Biochemist: The target is a LicD family protein from Lactobacillaceae.

Target sequence: MVEKQSALYSGLKDIQAKEFDVFQALLMLFEKYHLKYFITGGTVLGARYYKDFIPYDDDIDVCLSRKDYNLFLKKLYKEIPSPYLVEHYSLDEMFKYTIIRVENTSIDITEVSDPEKKVSHPSIDIAPLDGVPTNLLLRKLYFTRLLVLRGILTAYYSESINPNKDRSFKEKALISFLRMSGKVSKKLINPTKVKTSIDKILSKYDCQTSVLAGTYMGAYRDREMIPSKIWGRGKRYEFRGIKVRGPEDIEKYIKTVYGGFKELDETEAMKARHYVIRG

Starting minibinder: MSSDDDDDRERRIRGIRFIKKMLRLLIKMTKDLFKMIKKGASAEELRREMERYMRLMEREARKYGDNPLIRDLYEEMRDFFKDIMDFFLNYAEQ

Here is the predicted structure of the unmutated complex.
Amino acid sequence: MVEKQSALYSGLKDIQAKEFDVFQALLMLFEKYHLKYFITGGTVLGARYYKDFIPYDDDIDVCLSRKDYNLFLKKLYKEIPSPYLVEHYSLDEMFKYTIIRVENTSIDITEVSDPEKKVSHPSIDIAPLDGVPTNLLLRKLYFTRLLVLRGILTAYYSESINPNKDRSFKEKALISFLRMSGKVSKKLINPTKVKTSIDKILSKYDCQTSVLAGTYMGAYRDREMIPSKIWGRGKRYEFRGIKVRGPEDIEKYIKTVYGGFKELDETEAMKARHYVIRG
Amino acid sequence: MSSDDDDDRERRIRGIRFIKKMLRLLIKMTKDLFKMIKKGASAEELRREMERYMRLMEREARKYGDNPLIRDLYEEMRDFFKDIMDFFLNYAEQ
Repeated sequence: MVEKQSALYSGLKDIQAKEFDVFQALLMLFEKYHLKYFITGGTVLGARYYKDFIPYDDDIDVCLSRKDYNLFLKKLYKEIPSPYLVEHYSLDEMFKYTIIRVENTSIDITEVSDPEKKVSHPSIDIAPLDGVPTNLLLRKLYFTRLLVLRGILTAYYSESINPNKDRSFKEKALISFLRMSGKVSKKLINPTKVKTSIDKILSKYDCQTSVLAGTYMGAYRDREMIPSKIWGRGKRYEFRGIKVRGPEDIEKYIKTVYGGFKELDETEAMKARHYVIRG
Repeated sequence: MSSDDDDDRERRIRGIRFIKKMLRLLIKMTKDLFKMIKKGASAEELRREMERYMRLMEREARKYGDNPLIRDLYEEMRDFFKDIMDFFLNYAEQ
């Protein structure tokens, strides 16, 4: 048991290192062109409390301002060197996700919960930072529209849906309904148009002029909808031996998004691990 | 209780009522379009029915006059209808 647990954990450090390599390549580009980026999510917790990844975490979370996200996707991605691969549905209509992914193709990994054990690579998703409507009723309608469009994509890609992914009861009900109409609707849906519509909706409200701003195409959707001043101009924090930009008010970020910091025990931390090296 | 609170409450209630009416129209349009597809309707027939629902939505919005909240809700609902219409037009064009 101890030897098997040690072998399981050995691959995590390699995955983290390869993901950090991608992050450093991105940071070089971001600094060269003075792009406004922030670390987000669990990476903020890691920087604040560990100056590194959260123990057993295998994700780096980052966003760009909407302006710089669009500039990166339109032009700057071409400067990302091999072996890093930039993916987006505007570059490859077979790419099924809605935001930018940058992969390190130097090693092969597989998702722990993937029943087909498909080859993937350590990667970083880059999300745009956007505002939301101020009026609460308009905001609810705004998010409802986004939820429906995301549900259409989920139904379209139903054969590749991870069955072990934790989903809310409302999301499961929506997906089931859309799957029933999806037997007719695979020919009805152009997924690239749906992804483009989602991005257009998200672009509508500028983070600099909105009271709230966040990255809404993640698992946490409106949870990262926080006062724009928490992001602010950003501030530098230590992460794995380098300085990275995070929310200006990191304490308020953590309180608002996570309700504070609570360390996970080893069992809970192990559930956060998504990938193993193929062997 | 101040009159500003009553005005905000009344505006909120009016907005909710508008959204409920719009969602009912959206659901009805969706059901009608599926029924028309089952009966072999052409792309032109589907487009014409969608335009009819767009006019109904616009007529409902006009009942609220020059209300900024209703205008914003209407624009969002109109774009929501267009998302659904694009879904059905992709089918009809195959």

Structural biologist: Every structure and outcome here is a computational prediction, with no assay behind it.

Biochemist: What does p.Ile16Lys + p.Lys39Glu do in the binder's first helix?

Structural biologist: Ile16 rests against target Leu137, while Lys39 has no lasting target contact. The pair is expected to help greatly and becomes the working design. Lys16 still meets Leu137, Glu39 stays free of the target, and binder Glu76 gains target Tyr142. Neither substitution can take the credit alone.

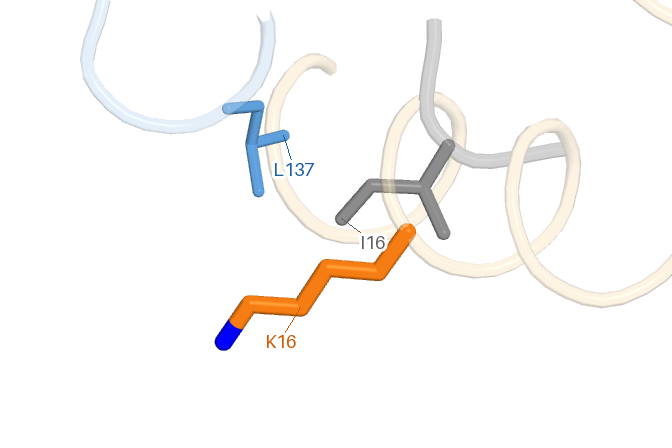
Binder p.Ile16Lys beside target Leu137, with the old side chain gray, the new one orange and the target blue. Each close-up shows one of several predicted models, with close polar atoms joined by dashes; the text follows the consensus of the predictions, so the two can differ.

Biochemist: And p.Glu76Asn + p.Phe80Trp, in the third helix?

Structural biologist: Glu76 forms salt bridges with target Arg145 and Lys204 and touches Leu138, Leu141 and Tyr142. Phe80 lies against target Leu141, Arg145 and Val148. This variant is expected to hurt badly, and no reliable complex emerges. Lost charge pairing, a bulkier ring or both could be responsible.

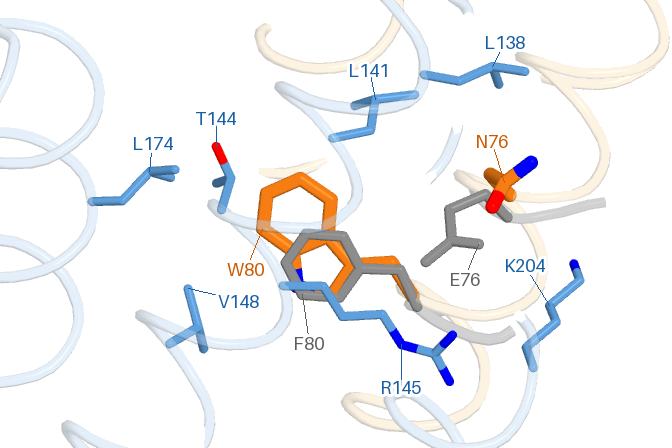
Substitutions p.Glu76Asn + p.Phe80Trp near target Leu141, Arg145, Val148 and Lys204.

Biochemist: What about adding a hydroxyl with p.Phe87Tyr?

Structural biologist: Phe87, further along that helix, contacts target Ile189. The change is expected to hurt severely. The binder's placement becomes uncertain, perhaps because a polar group is costly to bury among hydrophobic residues.

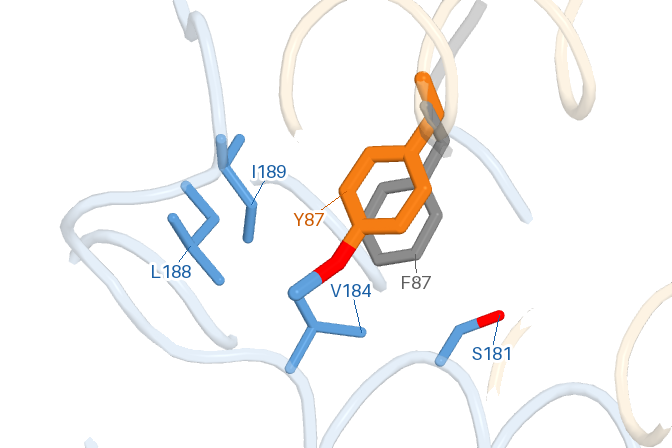
Substitution p.Phe87Tyr near target Leu188 and Ile189.

Biochemist: How does p.Asn90Tyr fare?

Structural biologist: Asn90, late in the third helix, only grazes target Leu188, Asn190 and Lys193. Tyrosine is expected to hurt. It settles against target Ile189 and Asn190, but binder Glu76 loses target Tyr142, so accommodating the ring may shift the helix.

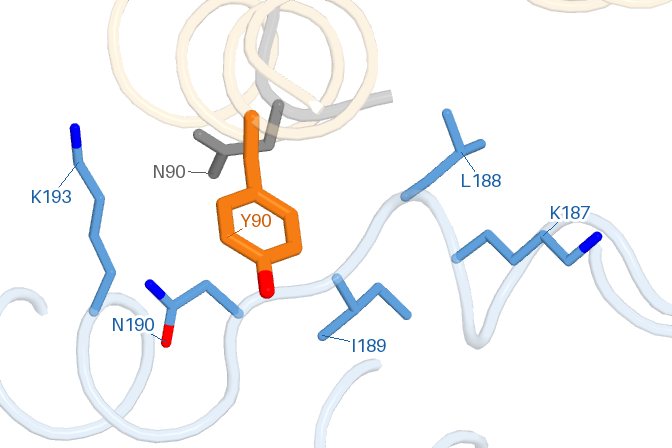
Substitution p.Asn90Tyr near target Ile189, Asn190 and Lys193.

Biochemist: And p.Ile84Trp, in the same helix?

Structural biologist: Ile84 just brushes target Val148. Tryptophan is expected to hurt a great deal, leaving no dependable bound arrangement. A light contact probably doesn't mean there is room for a double ring.

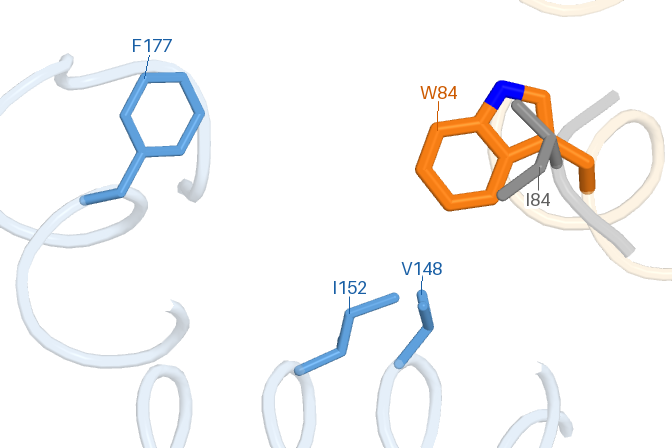
Substitution p.Ile84Trp near target Val148, Ile152 and Phe177.

Biochemist: What happens with p.Lys16Leu?

Structural biologist: Lys16 leans on target Leu137, and replacing it is expected to hurt. Leucine scarcely reaches Leu137. Binder Glu76 loses target Tyr142, although binder Gln94 gains packing against target Lys187. Lysine's longer, flexible chain may cover Leu137 while keeping its charge in water.

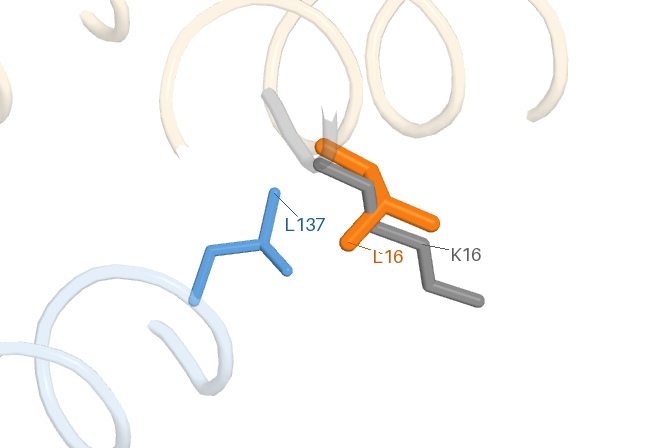
Substitution p.Lys16Leu beside target Leu137.

Biochemist: How about p.Lys20Thr + p.Gln94Trp?

Structural biologist: Lys20, in the first helix, has no stable target partner. The terminal Gln94 hydrogen-bonds to the backbone of target Lys187. Together the substitutions are expected to hurt greatly, with no trustworthy docking. Losing that bond could matter, as could threonine's poor helix propensity.

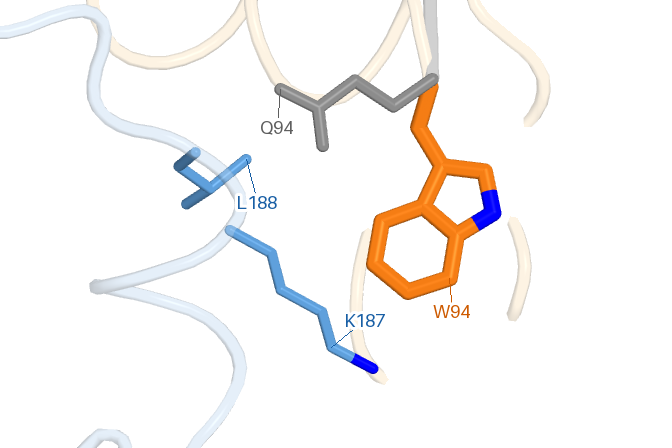
Substitution p.Gln94Trp near target Lys187 and Leu188.

Biochemist: And p.Met77Phe + p.Tyr91Phe, both in the third helix?

Structural biologist: Met77 sits against target Leu141, and Tyr91 against target Leu188. The pair is expected to hurt badly. The complex is too uncertain to interpret, but a rigid ring may not fit where methionine bends, or the tyrosine hydroxyl may matter.

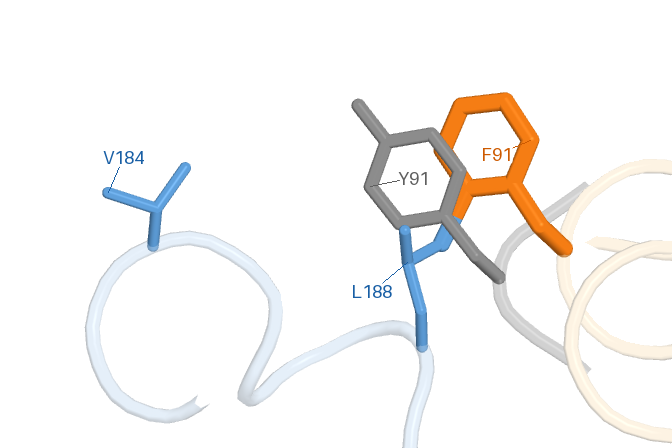
Substitution p.Tyr91Phe near target Val184 and Leu188.

Biochemist: What does p.Gly15Val do?

Structural biologist: Gly15, in the first helix, makes glancing contact with target Leu137. Valine is expected to hurt substantially. No convincing placement results, possibly because a branched side chain prevents the close approach glycine allows.

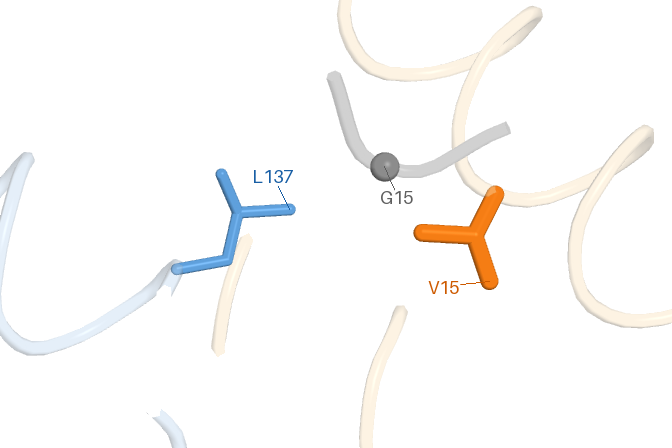
Substitution p.Gly15Val beside target Leu137.

Biochemist: And p.Phe34Tyr, further along that helix?

Structural biologist: Phe34 has no persistent target contact at this stage. The added hydroxyl is expected to hurt severely, and the binding geometry becomes unreliable. The contacts don't explain why.

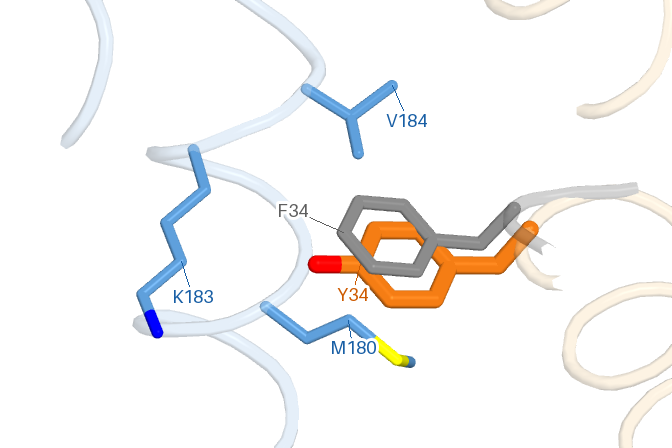
Substitution p.Phe34Tyr near target Met180, Lys183 and Val184.

Biochemist: What about p.Arg12Met + p.Met57Val?

Structural biologist: Arg12, in the first helix, skims target Leu137. Met57, in the second, doesn't steadily engage the target. This variant is expected to help greatly, and both substitutions join the working design. Met12 now nestles against Leu137, while Val57 remains off the interface. An uncharged, hydrophobic chain plausibly suits that leucine better, though Val57 could contribute through the binder's fold.

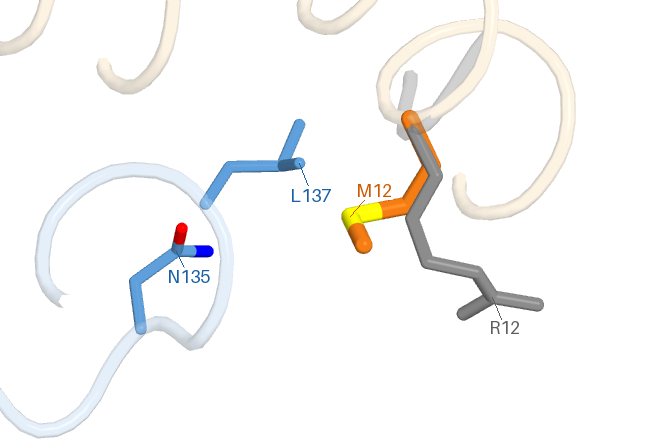
Substitution p.Arg12Met near target Asn135 and Leu137.

Biochemist: How does p.Leu73Ile compare?

Structural biologist: Leu73, in the third helix, covers target Leu137 and Leu138. Its isomer is expected to hurt badly. Ile73 only brushes target Leu138 and Leu141, and binder Glu76 loses target Tyr142. Branching nearer the backbone seems to spoil the fit despite similar hydrophobicity.

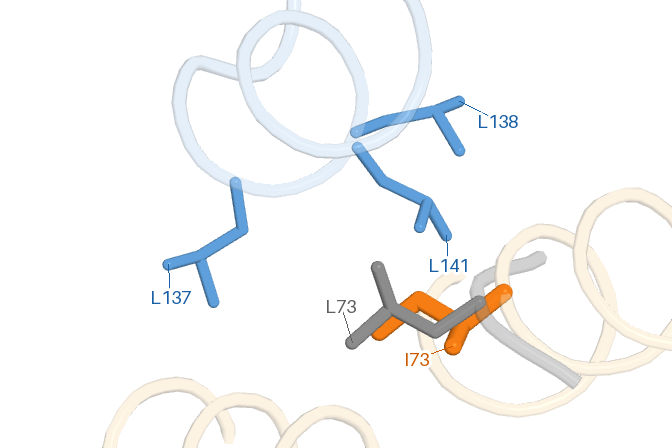
Substitution p.Leu73Ile near target Leu137, Leu138 and Leu141.

Biochemist: And p.Lys31Val + p.Asp72Tyr?

Structural biologist: Lys31, in the first helix, meets target Met180, while Asp72, in the third, grazes target Leu138. The combination is expected to hurt greatly. Tyr72 lies against Leu138, but Val31 loses Met180 and binder Glu76 loses target Tyr142. The ring might displace the third helix, or valine might destabilize the first.

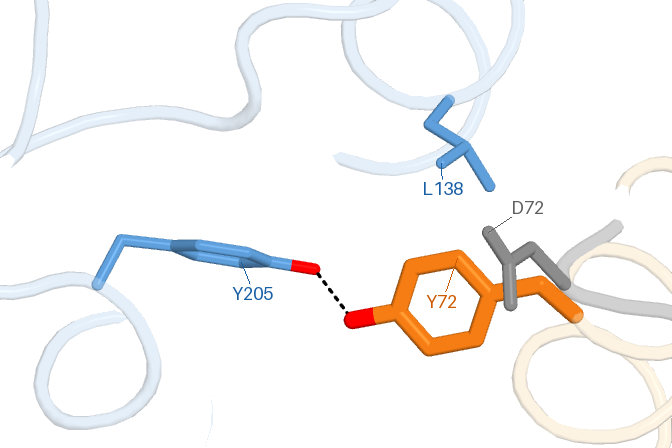
Substitution p.Asp72Tyr near target Leu138 and Tyr205.

Biochemist: What does p.Glu76Phe do alone?

Structural biologist: Glu76 still bridges target Arg145 and Lys204 while touching Leu138, Leu141 and Tyr142. Phenylalanine is expected to hurt severely, yielding no credible complex. Like the earlier asparagine, it cannot form salt bridges, which suggests the negative charge matters.

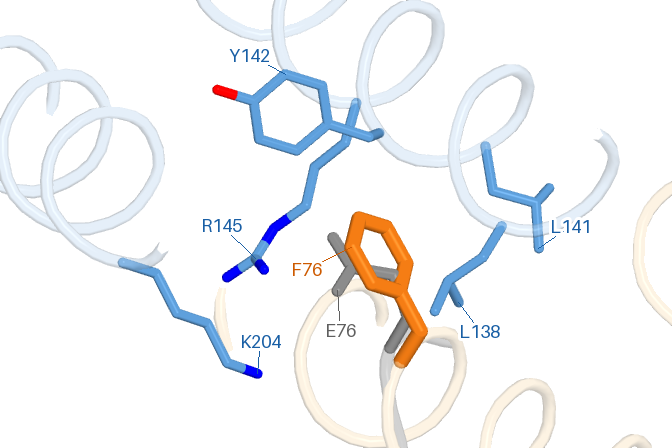
Substitution p.Glu76Phe near target Tyr142, Arg145 and Lys204.

Biochemist: How about p.Asp72Glu + p.Phe80Tyr?

Structural biologist: Asp72 lightly contacts target Leu138, and Phe80 now rests on target Thr144, Arg145 and Val148. These changes are expected to hurt a great deal, and the binder's position is unresolved. As with tryptophan, position 80 may resist a larger, more polar ring, but neither variant isolates that effect.

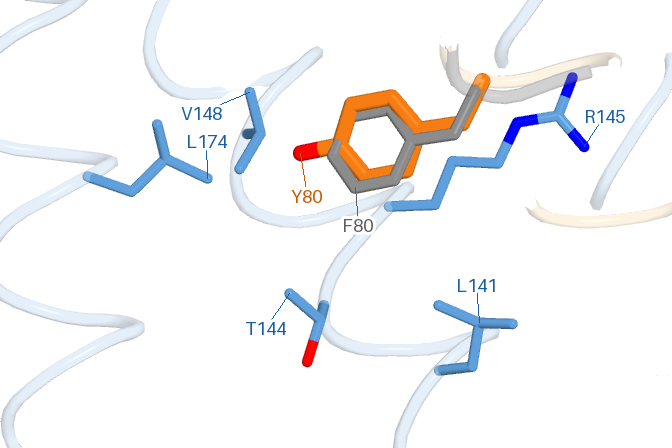
Substitution p.Phe80Tyr near target Thr144, Arg145 and Val148.

Biochemist: And p.Ile27Thr + p.Lys31Arg, in the first helix?

Structural biologist: Ile27 has no consistent target partner, and Lys31 touches target Met180. The pair is expected to make little difference, so the working design stays. Thr27 grazes target Leu174, Arg31 loses Met180, and binder Asp83 gains target Leu149. Small effects may cancel, and the Met180 contact looks dispensable.

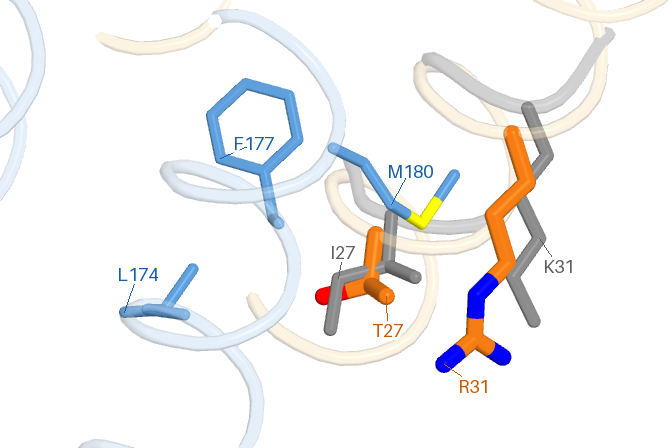
Substitutions p.Ile27Thr + p.Lys31Arg near target Leu174, Phe177 and Met180.

Biochemist: What happens with p.Phe87Ile?

Structural biologist: Phe87 now contacts target Leu149, Ile152 and Val194. Isoleucine is expected to help and enters the working design. It meets target Leu188 instead, while binder Ile19 gains target Leu141 and binder Asp83 gains target Leu149. A smaller, wholly nonpolar side chain may let the helices settle better, which also fits tyrosine's poor showing.

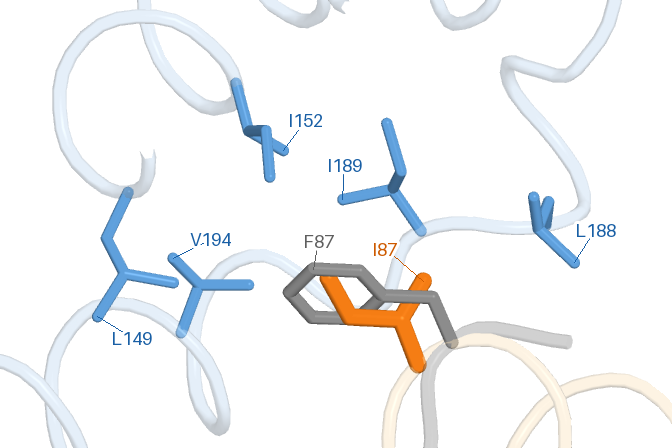
Substitution p.Phe87Ile near target Leu149, Ile152, Leu188 and Val194.

Biochemist: Which design comes out best overall?

Structural biologist: The one carrying p.Arg12Met + p.Ile16Lys + p.Lys39Glu + p.Met57Val + p.Phe87Ile. Together these are expected to help greatly relative to the start, and the interface is predicted with confidence.

Final minibinder: MSSDDDDDRERMIRGKRFIKKMLRLLIKMTKDLFKMIKEGASAEELRREMERYMRLVEREARKYGDNPLIRDLYEEMRDFFKDIMDIFLNYAEQ

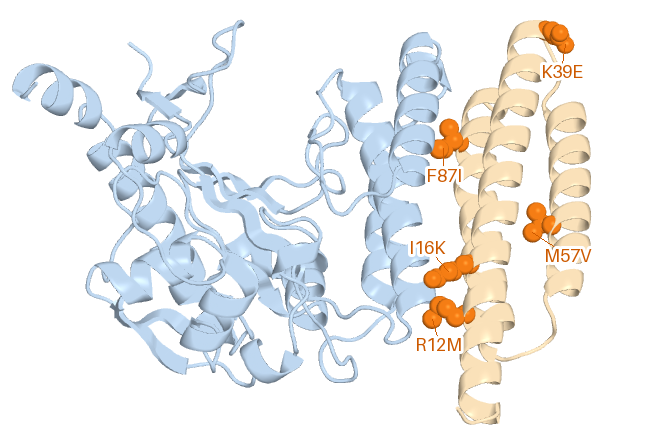
The final complex, with the target pale blue, the binder pale orange and side chains differing from the start as orange spheres.

Biochemist: So what does this target want from a binder?

Structural biologist: The predictions favor closely fitted hydrophobic side chains along two helices, with acids facing the target's basic residues. Binder Met12, Lys16, Ile19, Leu73 and Met77 cover the target patch of Leu137, Leu138 and Leu141. Binder Glu76 pairs with target Arg145 and Lys204, binder Asp83 also pairs with Arg145, and binder Phe80 lies over target Thr144, Arg145 and Val148.

Further along, binder Ile87, Phe88 and Tyr91 gather around target Leu188, and binder Asn90 hydrogen-bonds to target Lys193. Binder Ile27, Thr30, Lys31 and Phe34 line the target stretch from Leu174 to Ser185.

On the binder, the predictions favor keeping glycine at 15, lysine at 16, leucine at 73, glutamate at 76, phenylalanine at 34 and probably 80, and a compact hydrophobic residue at 87. They disfavor large rings at 76, 84 and 90, added hydroxyls at 34 and 87, and branching near the backbone at 15 and 73.